Changing a minibinder against a META domain-containing protein

The target is a META domain-containing protein from unclassified Methylocystis.

Target sequence: MRLFATGAAYALLALFSVTTARAADDSIVGEWRVERLDGAPLVPGSTATMQFAADGRVGGKGSCNRYGSGYTIDGDSISFTGAMATRMACAPALMRQEARFLSVFSGEARWTIDHDTLTLKGETGVIVHAKRSTRG

Starting binder sequence: QTLAERFRKLVKENGLSILEAIEILRREKVSFILEVYVEDGKVRFALNGEELDDLEADEEEMQFFRDFFGDDLEQ

Backbone model:
Amino acid sequence: MRLFATGAAYALLALFSVTTARAADDSIVGEWRVERLDGAPLVPGSTATMQFAADGRVGGKGSCNRYGSGYTIDGDSISFTGAMATRMACAPALMRQEARFLSVFSGEARWTIDHDTLTLKGETGVIVHAKRSTRG
Amino acid sequence: QTLAERFRKLVKENGLSILEAIEILRREKVSFILEVYVEDGKVRFALNGEELDDLEADEEEMQFFRDFFGDDLEQ
């Protein structure tokens, strides 16, 4: 057997990896706590979270309400489809924060991860910065 | 026509359940936010902020929403 045949087999495997390995589930999948929205910290004492599941679901707490959506990844873009949320009233500042945060799920967003920080930039111009949650 | 008017037609005119209409929009990659809330003891819906006060969930759909949202739908 010549080494060239072995090299061709590796090249074919590499081509398969390139064409099929575009799901970014190995980096966005997990739990995230929102720290900043449009560059400002959240309302004191409030919480907004995102859990991205490997099966293409995302959900969490928007501040007052639970929400969920589908997502798909295509390179630097993430598409959100079918977002659902409850509509409980709470303090006006929290409702404004929640509406702004949830607007990231109203279409496509650009996503990046730098260490343990996820940045989402939505079509509405919303910018979400979230830290990966450490869980036991 | 708004997405809410389209959604209403899927349910009222085409006879789809709310969950079936959601799935159609998801398959078409339509972006939307559906709000699910309790008003006057009934579950109500708004799509992209437009209220759909003439739509009602059936018993199976109610169980899905309760499981999905938990205490947020408590009344």
């Amino acid at each position: 057997m010549r080494l060239f045949a072995t090299g061709a087999a590796y090249a074919l495997l590499a081509l398969f990896s390139v064409t099929t390995a575009r799901a970014a589930d190995d980096s966005i999948v997990g739990e995230w706590r929102v720290e900043r929205l449009d560059g400002a910290p959240l309302v004191p004492g409030s919480t907004a979270t995102m859990q991205f599941a490997a099966d293409g679901r995302v959900g969490g707490k928007g501040s007052c309400n639970r929400y969920g959506s589908g997502y798909t990844i295509d390179g630097d873009s993430i598409s959100f489809t079918g977002a659902m949320a409850t509509r409980m009233a709470c303090a006006p500042a929290l409702m404004r924060q929640e509406a702004r945060f949830l607007s990231v799920f109203s279409g496509e967003a650009r996503w990046t991860i730098d260490h343990d920080t996820l940045t989402l930039k939505g079509e509405t111009g919303v910018i979400v910065h979230a830290k990966r949650s450490t869980r036991g | 026509q708004t997405l809410a008017e389209r959604f209403r037609k899927l349910v009222k005119e085409n006879g789809l359940s709310i969950l079936e209409a959601i799935e159609i929009l998801r398959r078409e990659k339509v972006s939307f936010i559906l709000e699910v809330y309790v008003e006057d003891g009934k579950v109500r819906f708004a799509l992209n902020g437009e209220e759909l006060d003439d739509l009602e969930a059936d018993e199976e759909e109610m169980q899905f929403f309760r499981d999905f949202f938990g205490d947020d739908l408590e009344q």

All structures and changes in binding described here are computed predictions, not measurements.

1. With E35→H, in the binder's first strand, predicted affinity is higher, and the change is kept. The glutamate forms a salt bridge with target R87. Histidine gives that up but still lies against R87 and also reaches target A85, while binder F68 gains a backbone hydrogen bond to target R66. Broader packing may be worth more here than the charge pair.

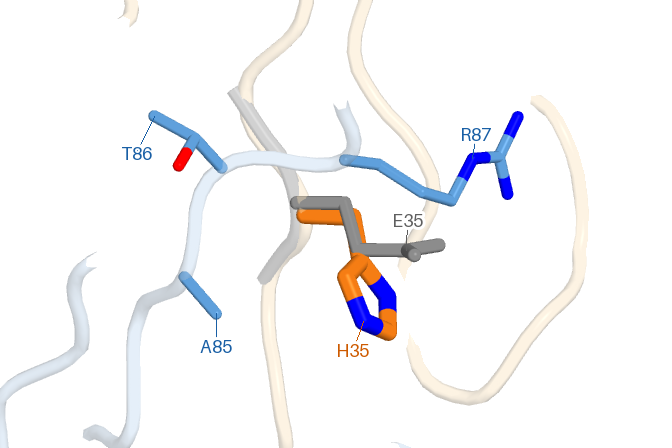
E35→H beside target A85, T86 and R87, with the old side chain gray, the new one orange and target residues blue. Here and below, any dashes link polar atoms that lie close in one sampled model; the text counts only contacts that most of the models share.

2. Y37→W + F69→L + D72→E is predicted to weaken binding. Tryptophan loses the tyrosine's hydrogen bond to target R87. Leucine only grazes target T86, whereas phenylalanine covers R66, M84, A85 and T86. Glutamate loses the aspartate's hydrogen bonds to target R66 and T86. Any of these losses could contribute.

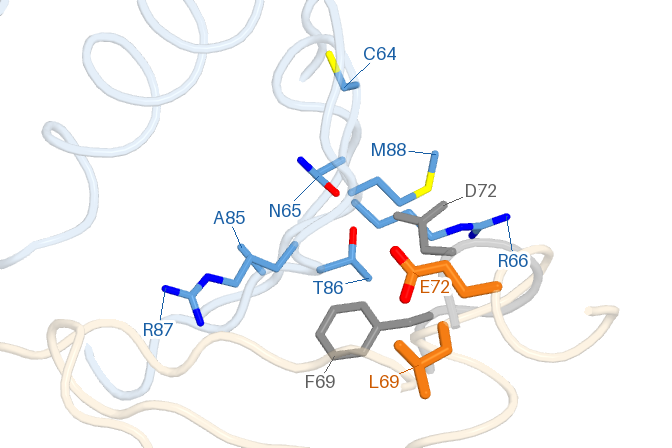
D72→E and F69→L with target C64 to R66 and A85 to M88.

3. Predicted affinity is lower for E51→D + D72→G + L73→M, all in binder loops. D51 preserves the salt bridge to target R87, and M73 still meets target T86. Glycine is the likeliest cause, since it removes the side chain that rests on target R66, T86 and M88, along with its hydrogen bonds.

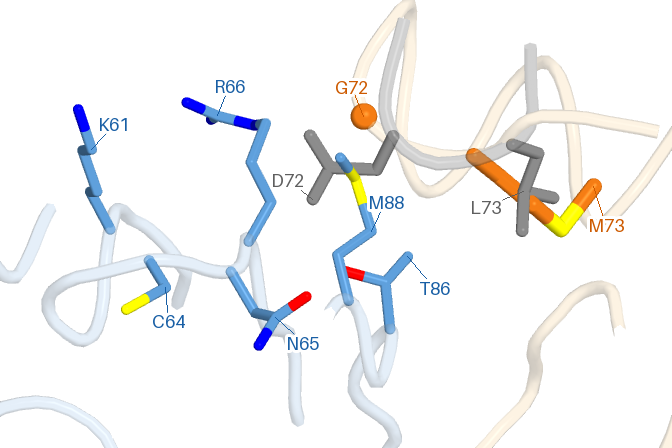
D72→G and L73→M near target R66, T86 and M88.

4. K9→E leaves predicted affinity about the same and is not kept. Neither side chain at this position in the binder's first helix makes lasting contact with the target, which probably explains why reversing the charge matters so little.

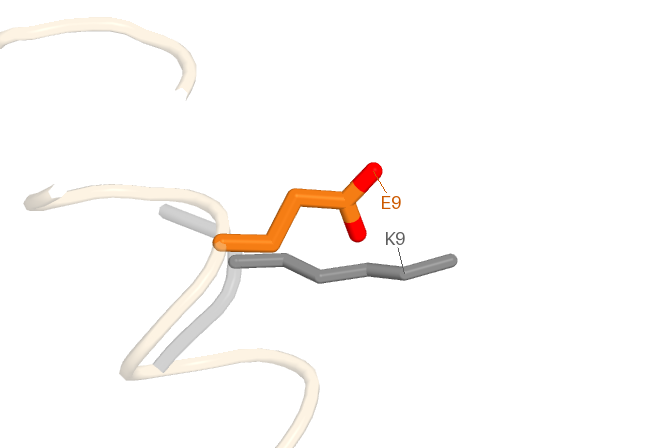
K9→E, with no target residue close enough to draw.

5. L34→I makes little difference to predicted binding and is set aside. This strand position loses its side-chain contact with target M84 but retains backbone hydrogen bonds to target A83 and A85, and binder Q75 picks up target M88. The backbone pairing seems more important than the side chain's exact shape.

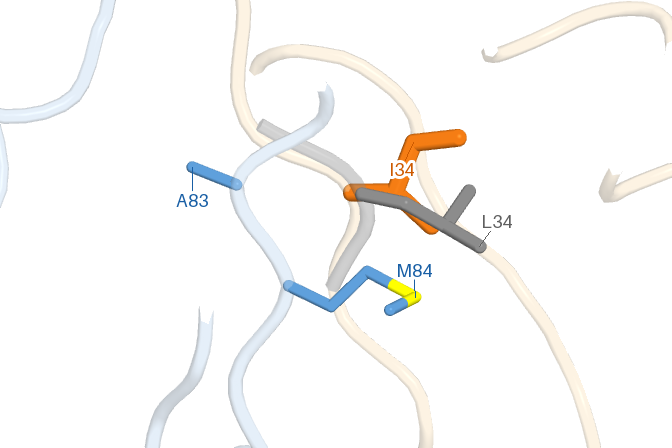
L34→I beside target A83 and M84.

6. With F64→Y, in the binder's third helix, predicted affinity is essentially unchanged, so phenylalanine stays. Either ring rests on target M84, and the added hydroxyl brings no new contact. Binder F68 loses its backbone hydrogen bond to target R66 at no evident cost.

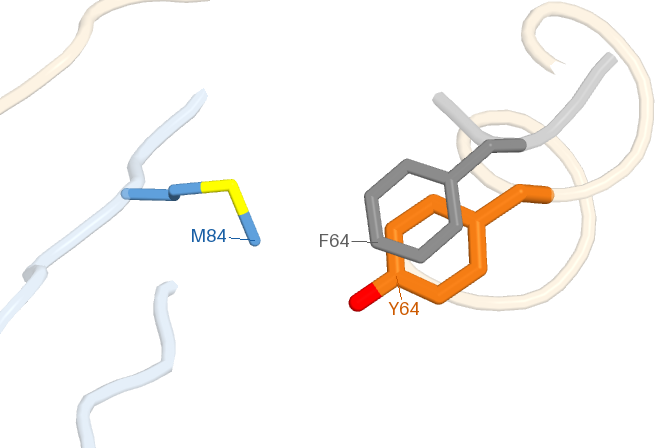
F64→Y beside target M84.

7. I33→A + F68→V + L73→Y is predicted to weaken binding greatly. In the best design so far, I33 touches target A83, F68 lies over target G68 and M84, and L73 meets target T86. The changed binder cannot be placed reliably, so its contacts are unknown. Shrinking I33 and F68 may remove needed hydrophobic surface, but no single change can be blamed.

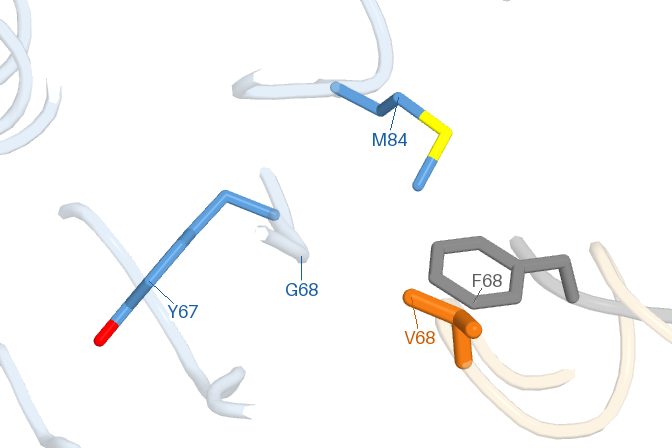
F68→V with target Y67, G68 and M84.

8. Predicted affinity holds roughly level with S31→T, and serine stays. In this binder loop, serine hydrogen-bonds to the backbone of target F80, whereas threonine leans on target S106. Binder F68 also gains contact with target Y67, so the gains may offset the loss.

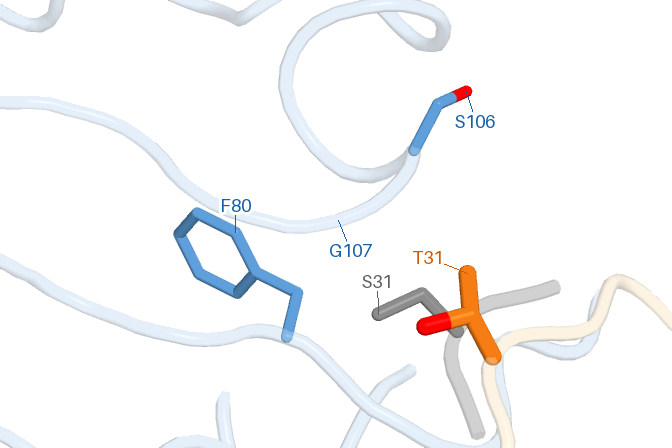
S31→T near target F80, S106 and G107.

9. F69→I lowers predicted affinity. From the binder's third helix, the ring spans target R66, M84, A85 and T86, of which isoleucine reaches only T86. Binder D72 also loses its hydrogen bonds to target R66 and T86. A broad aromatic side chain probably both covers this patch and steadies the following loop.

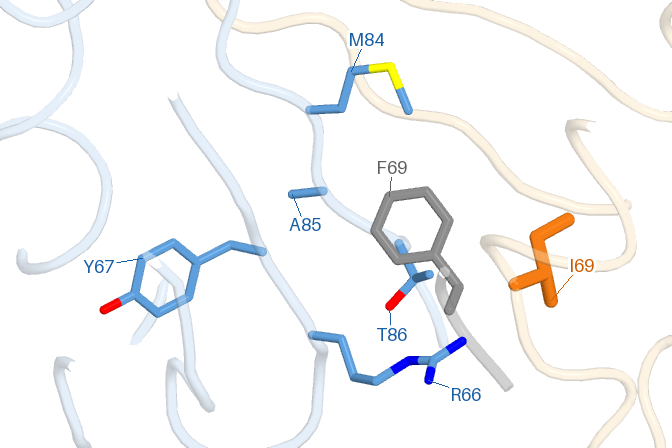
F69→I with target R66, Y67, M84, A85 and T86.

10. For R26→Y, in the binder's second helix, predicted affinity is far lower. Arginine lies against target T81, close to the like charge of target R57. Tyrosine keeps T81 and adds target L15, but binder I33 and F64 lose their packing on target A83 and M84, respectively. Any relief of charge repulsion appears outweighed by disruption elsewhere.

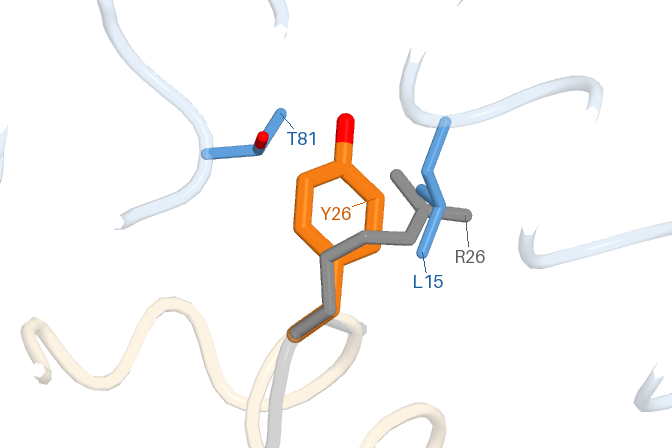
R26→Y with target L15 and T81, the old binder overlaid on the new pose.

11. K9→E + Y37→F + E61→D is predicted to strengthen binding, and all three changes carry forward. Binder positions 9 and 61 have no persistent target contact before or after. F37 stays against target R87 without the tyrosine's hydrogen bond, while binder F68 gains target Y67 and lets go of M84 and R66. K9→E was neutral alone, which points toward the other changes, but the contacts do not clearly explain the gain.

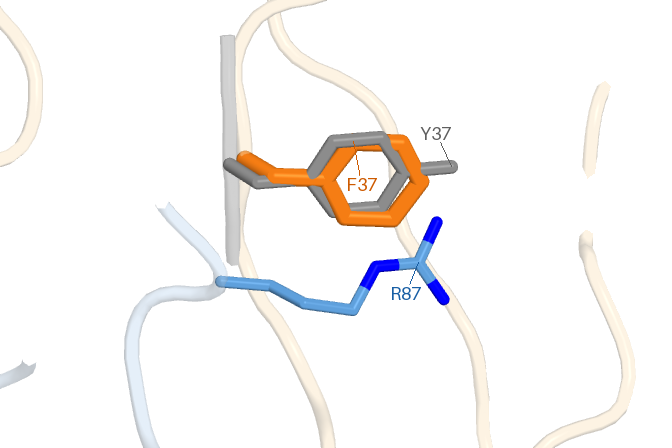
Y37→F beside target R87.

12. E74→A has no appreciable effect on predicted affinity and is not adopted. This loop position near the binder's end engages the target with neither side chain, so its charge appears dispensable.

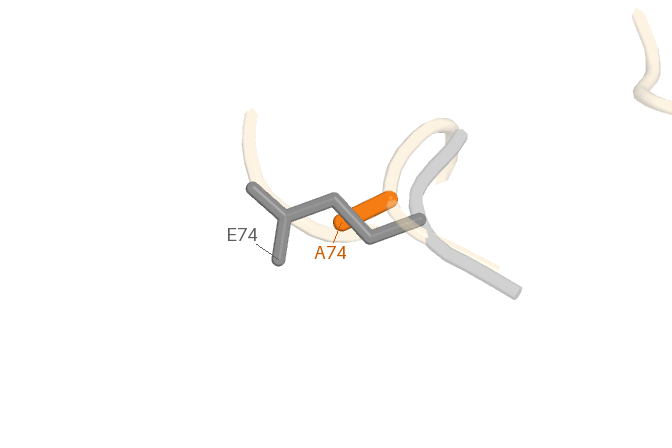
E74→A, with no target residue near enough to show.

13. Predicted affinity falls sharply with I33→P. Isoleucine now nestles against target A83 and S106, whereas proline holds no stable contact. Binder F32 also loses target G82, and binder D72 loses its hydrogen bond to target T86. Proline restricts the backbone and probably distorts the strand that pairs with the target.

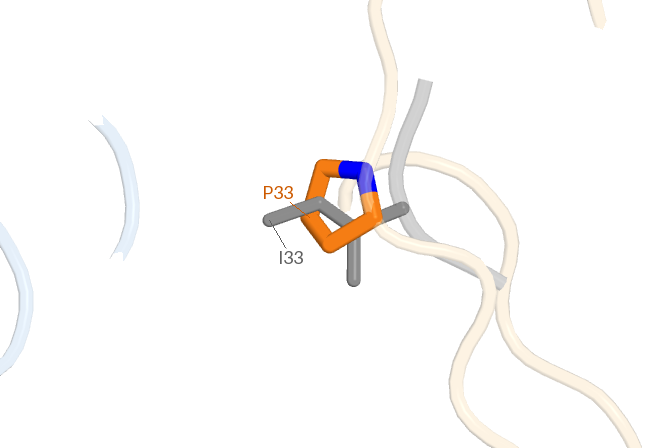
I33→P, the old binder overlaid on the new pose, with no target residue close enough to draw.

14. K29→G raises predicted affinity and joins the best design so far. Both residues merely brush target T81, but binder R26 gains a hydrogen bond to that residue's backbone, and binder F68 regains its backbone bond to target R66. Glycine's conformational freedom may let this loop settle and position its neighbours better.

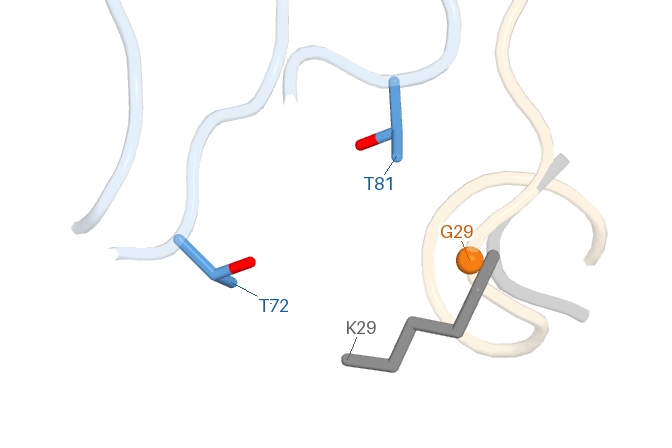
K29→G near target T72 and T81.

15. With R26→M + G29→N + F37→E, predicted affinity is much lower. Methionine cannot make the arginine's hydrogen bonds to the backbone of target T81 and G82, and N29 has no lasting contact. Binder E23 loses its salt bridge to target R57, and binder V30 its backbone bond to target G82. E37 replaces ring packing with a salt bridge to target R87, which does not rescue the combination.

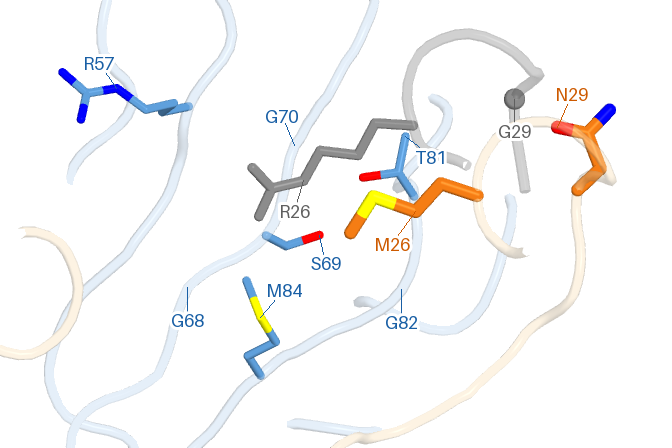
R26→M and G29→N near target R57, T81, G82 and M84.

16. S31→T, made on the best design so far, is predicted to weaken binding severely. Threonine loses the hydrogen bond to target F80 and touches target G107. Target G82 also loses its packing with binder R26 and its backbone bond with binder V30. The same change was neutral in design 8, so perhaps the loop containing G29 is less tolerant of a branched side chain.

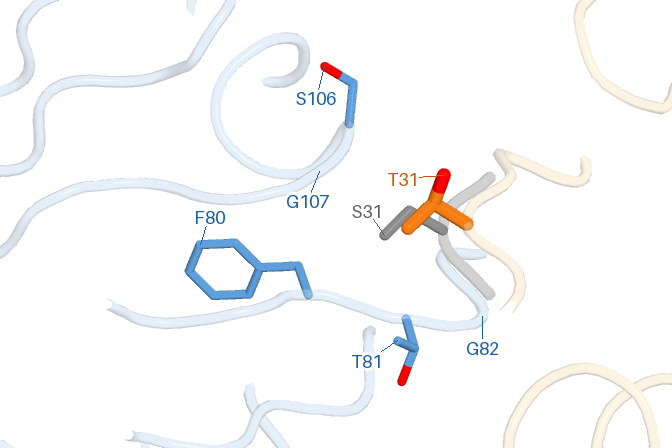
S31→T with target F80, T81, G82, S106 and G107.

17. V30→T gives about the same predicted affinity, and valine stays. Both residues make a backbone hydrogen bond to target G82, although binder F68 loses its bond to target R66. This loop position seems to act through its main chain, which a similarly shaped side chain preserves.

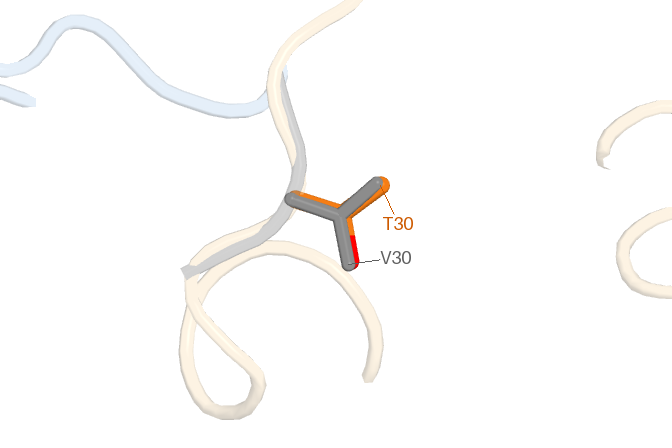
V30→T, with no target residue within drawing distance.

18. L34→P makes predicted affinity far lower. The backbone hydrogen bond to target A85 survives, but the one to A83 disappears, as expected for a residue without an amide hydrogen. The binder shifts, and its E23 and V30 lose their links to target R57 and G82. New contacts, including proline against target M84, do not compensate.

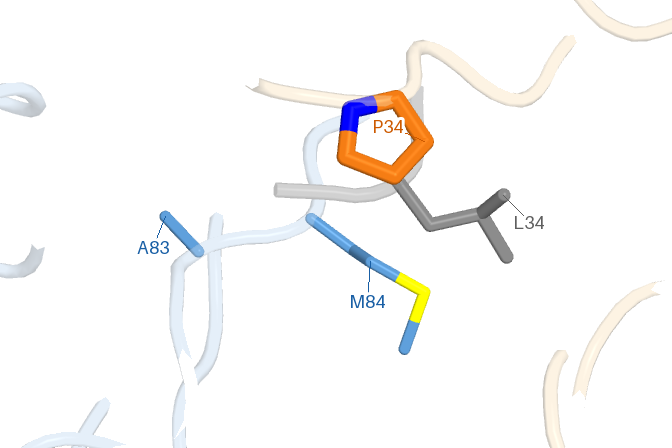
L34→P beside target A83 and M84.

The best design overall is design 14, carrying K9→E + K29→G + E35→H + Y37→F + E61→D. Its predicted affinity is far higher than the starting binder's, and its interface is modelled with confidence.

Final binder sequence: QTLAERFRELVKENGLSILEAIEILRREGVSFILHVFVEDGKVRFALNGEELDDLEADEEDMQFFRDFFGDDLEQ

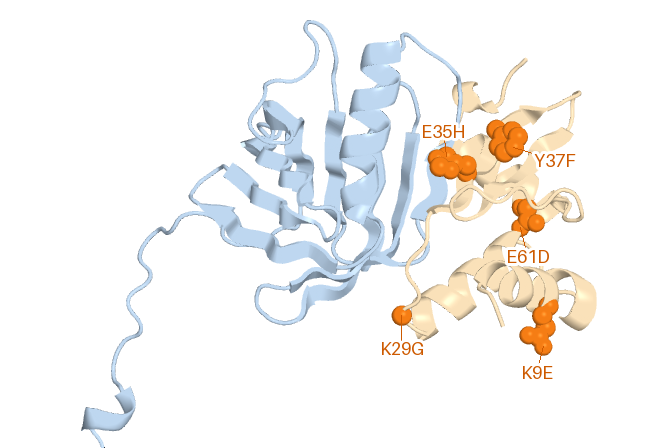
The whole final complex, with the target pale blue, the binder pale orange and side chains that differ from the start as orange spheres.

The predictions favor a binder whose backbone pairs with target G82, A83 and A85, here through V30, F32, L34 and V36. Binder position 34 accepts leucine or isoleucine. Around target R87, they favor histidine over glutamate at binder position 35, accompanied in the best design by a phenylalanine ring at 37 and an acidic side chain at 51.

On one side of this pairing, the favored binder has arginine at 26 bonding to the backbone of target T81 and G82, with glycine at 29 and serine at 31. On the other, aromatic rings at binder positions 64, 68 and 69 cover target R66 to G68 and M84 to T86, with the clearest evidence for F69, and a short aspartate at 72 supplies hydrogen bonds.

The predictions argue against proline at binder positions 33 or 34, tyrosine at 26, a smaller aliphatic side chain at 69, and threonine at 31 in the final loop. Replacing binder D72 also looks unfavorable, though it was only tried alongside other changes.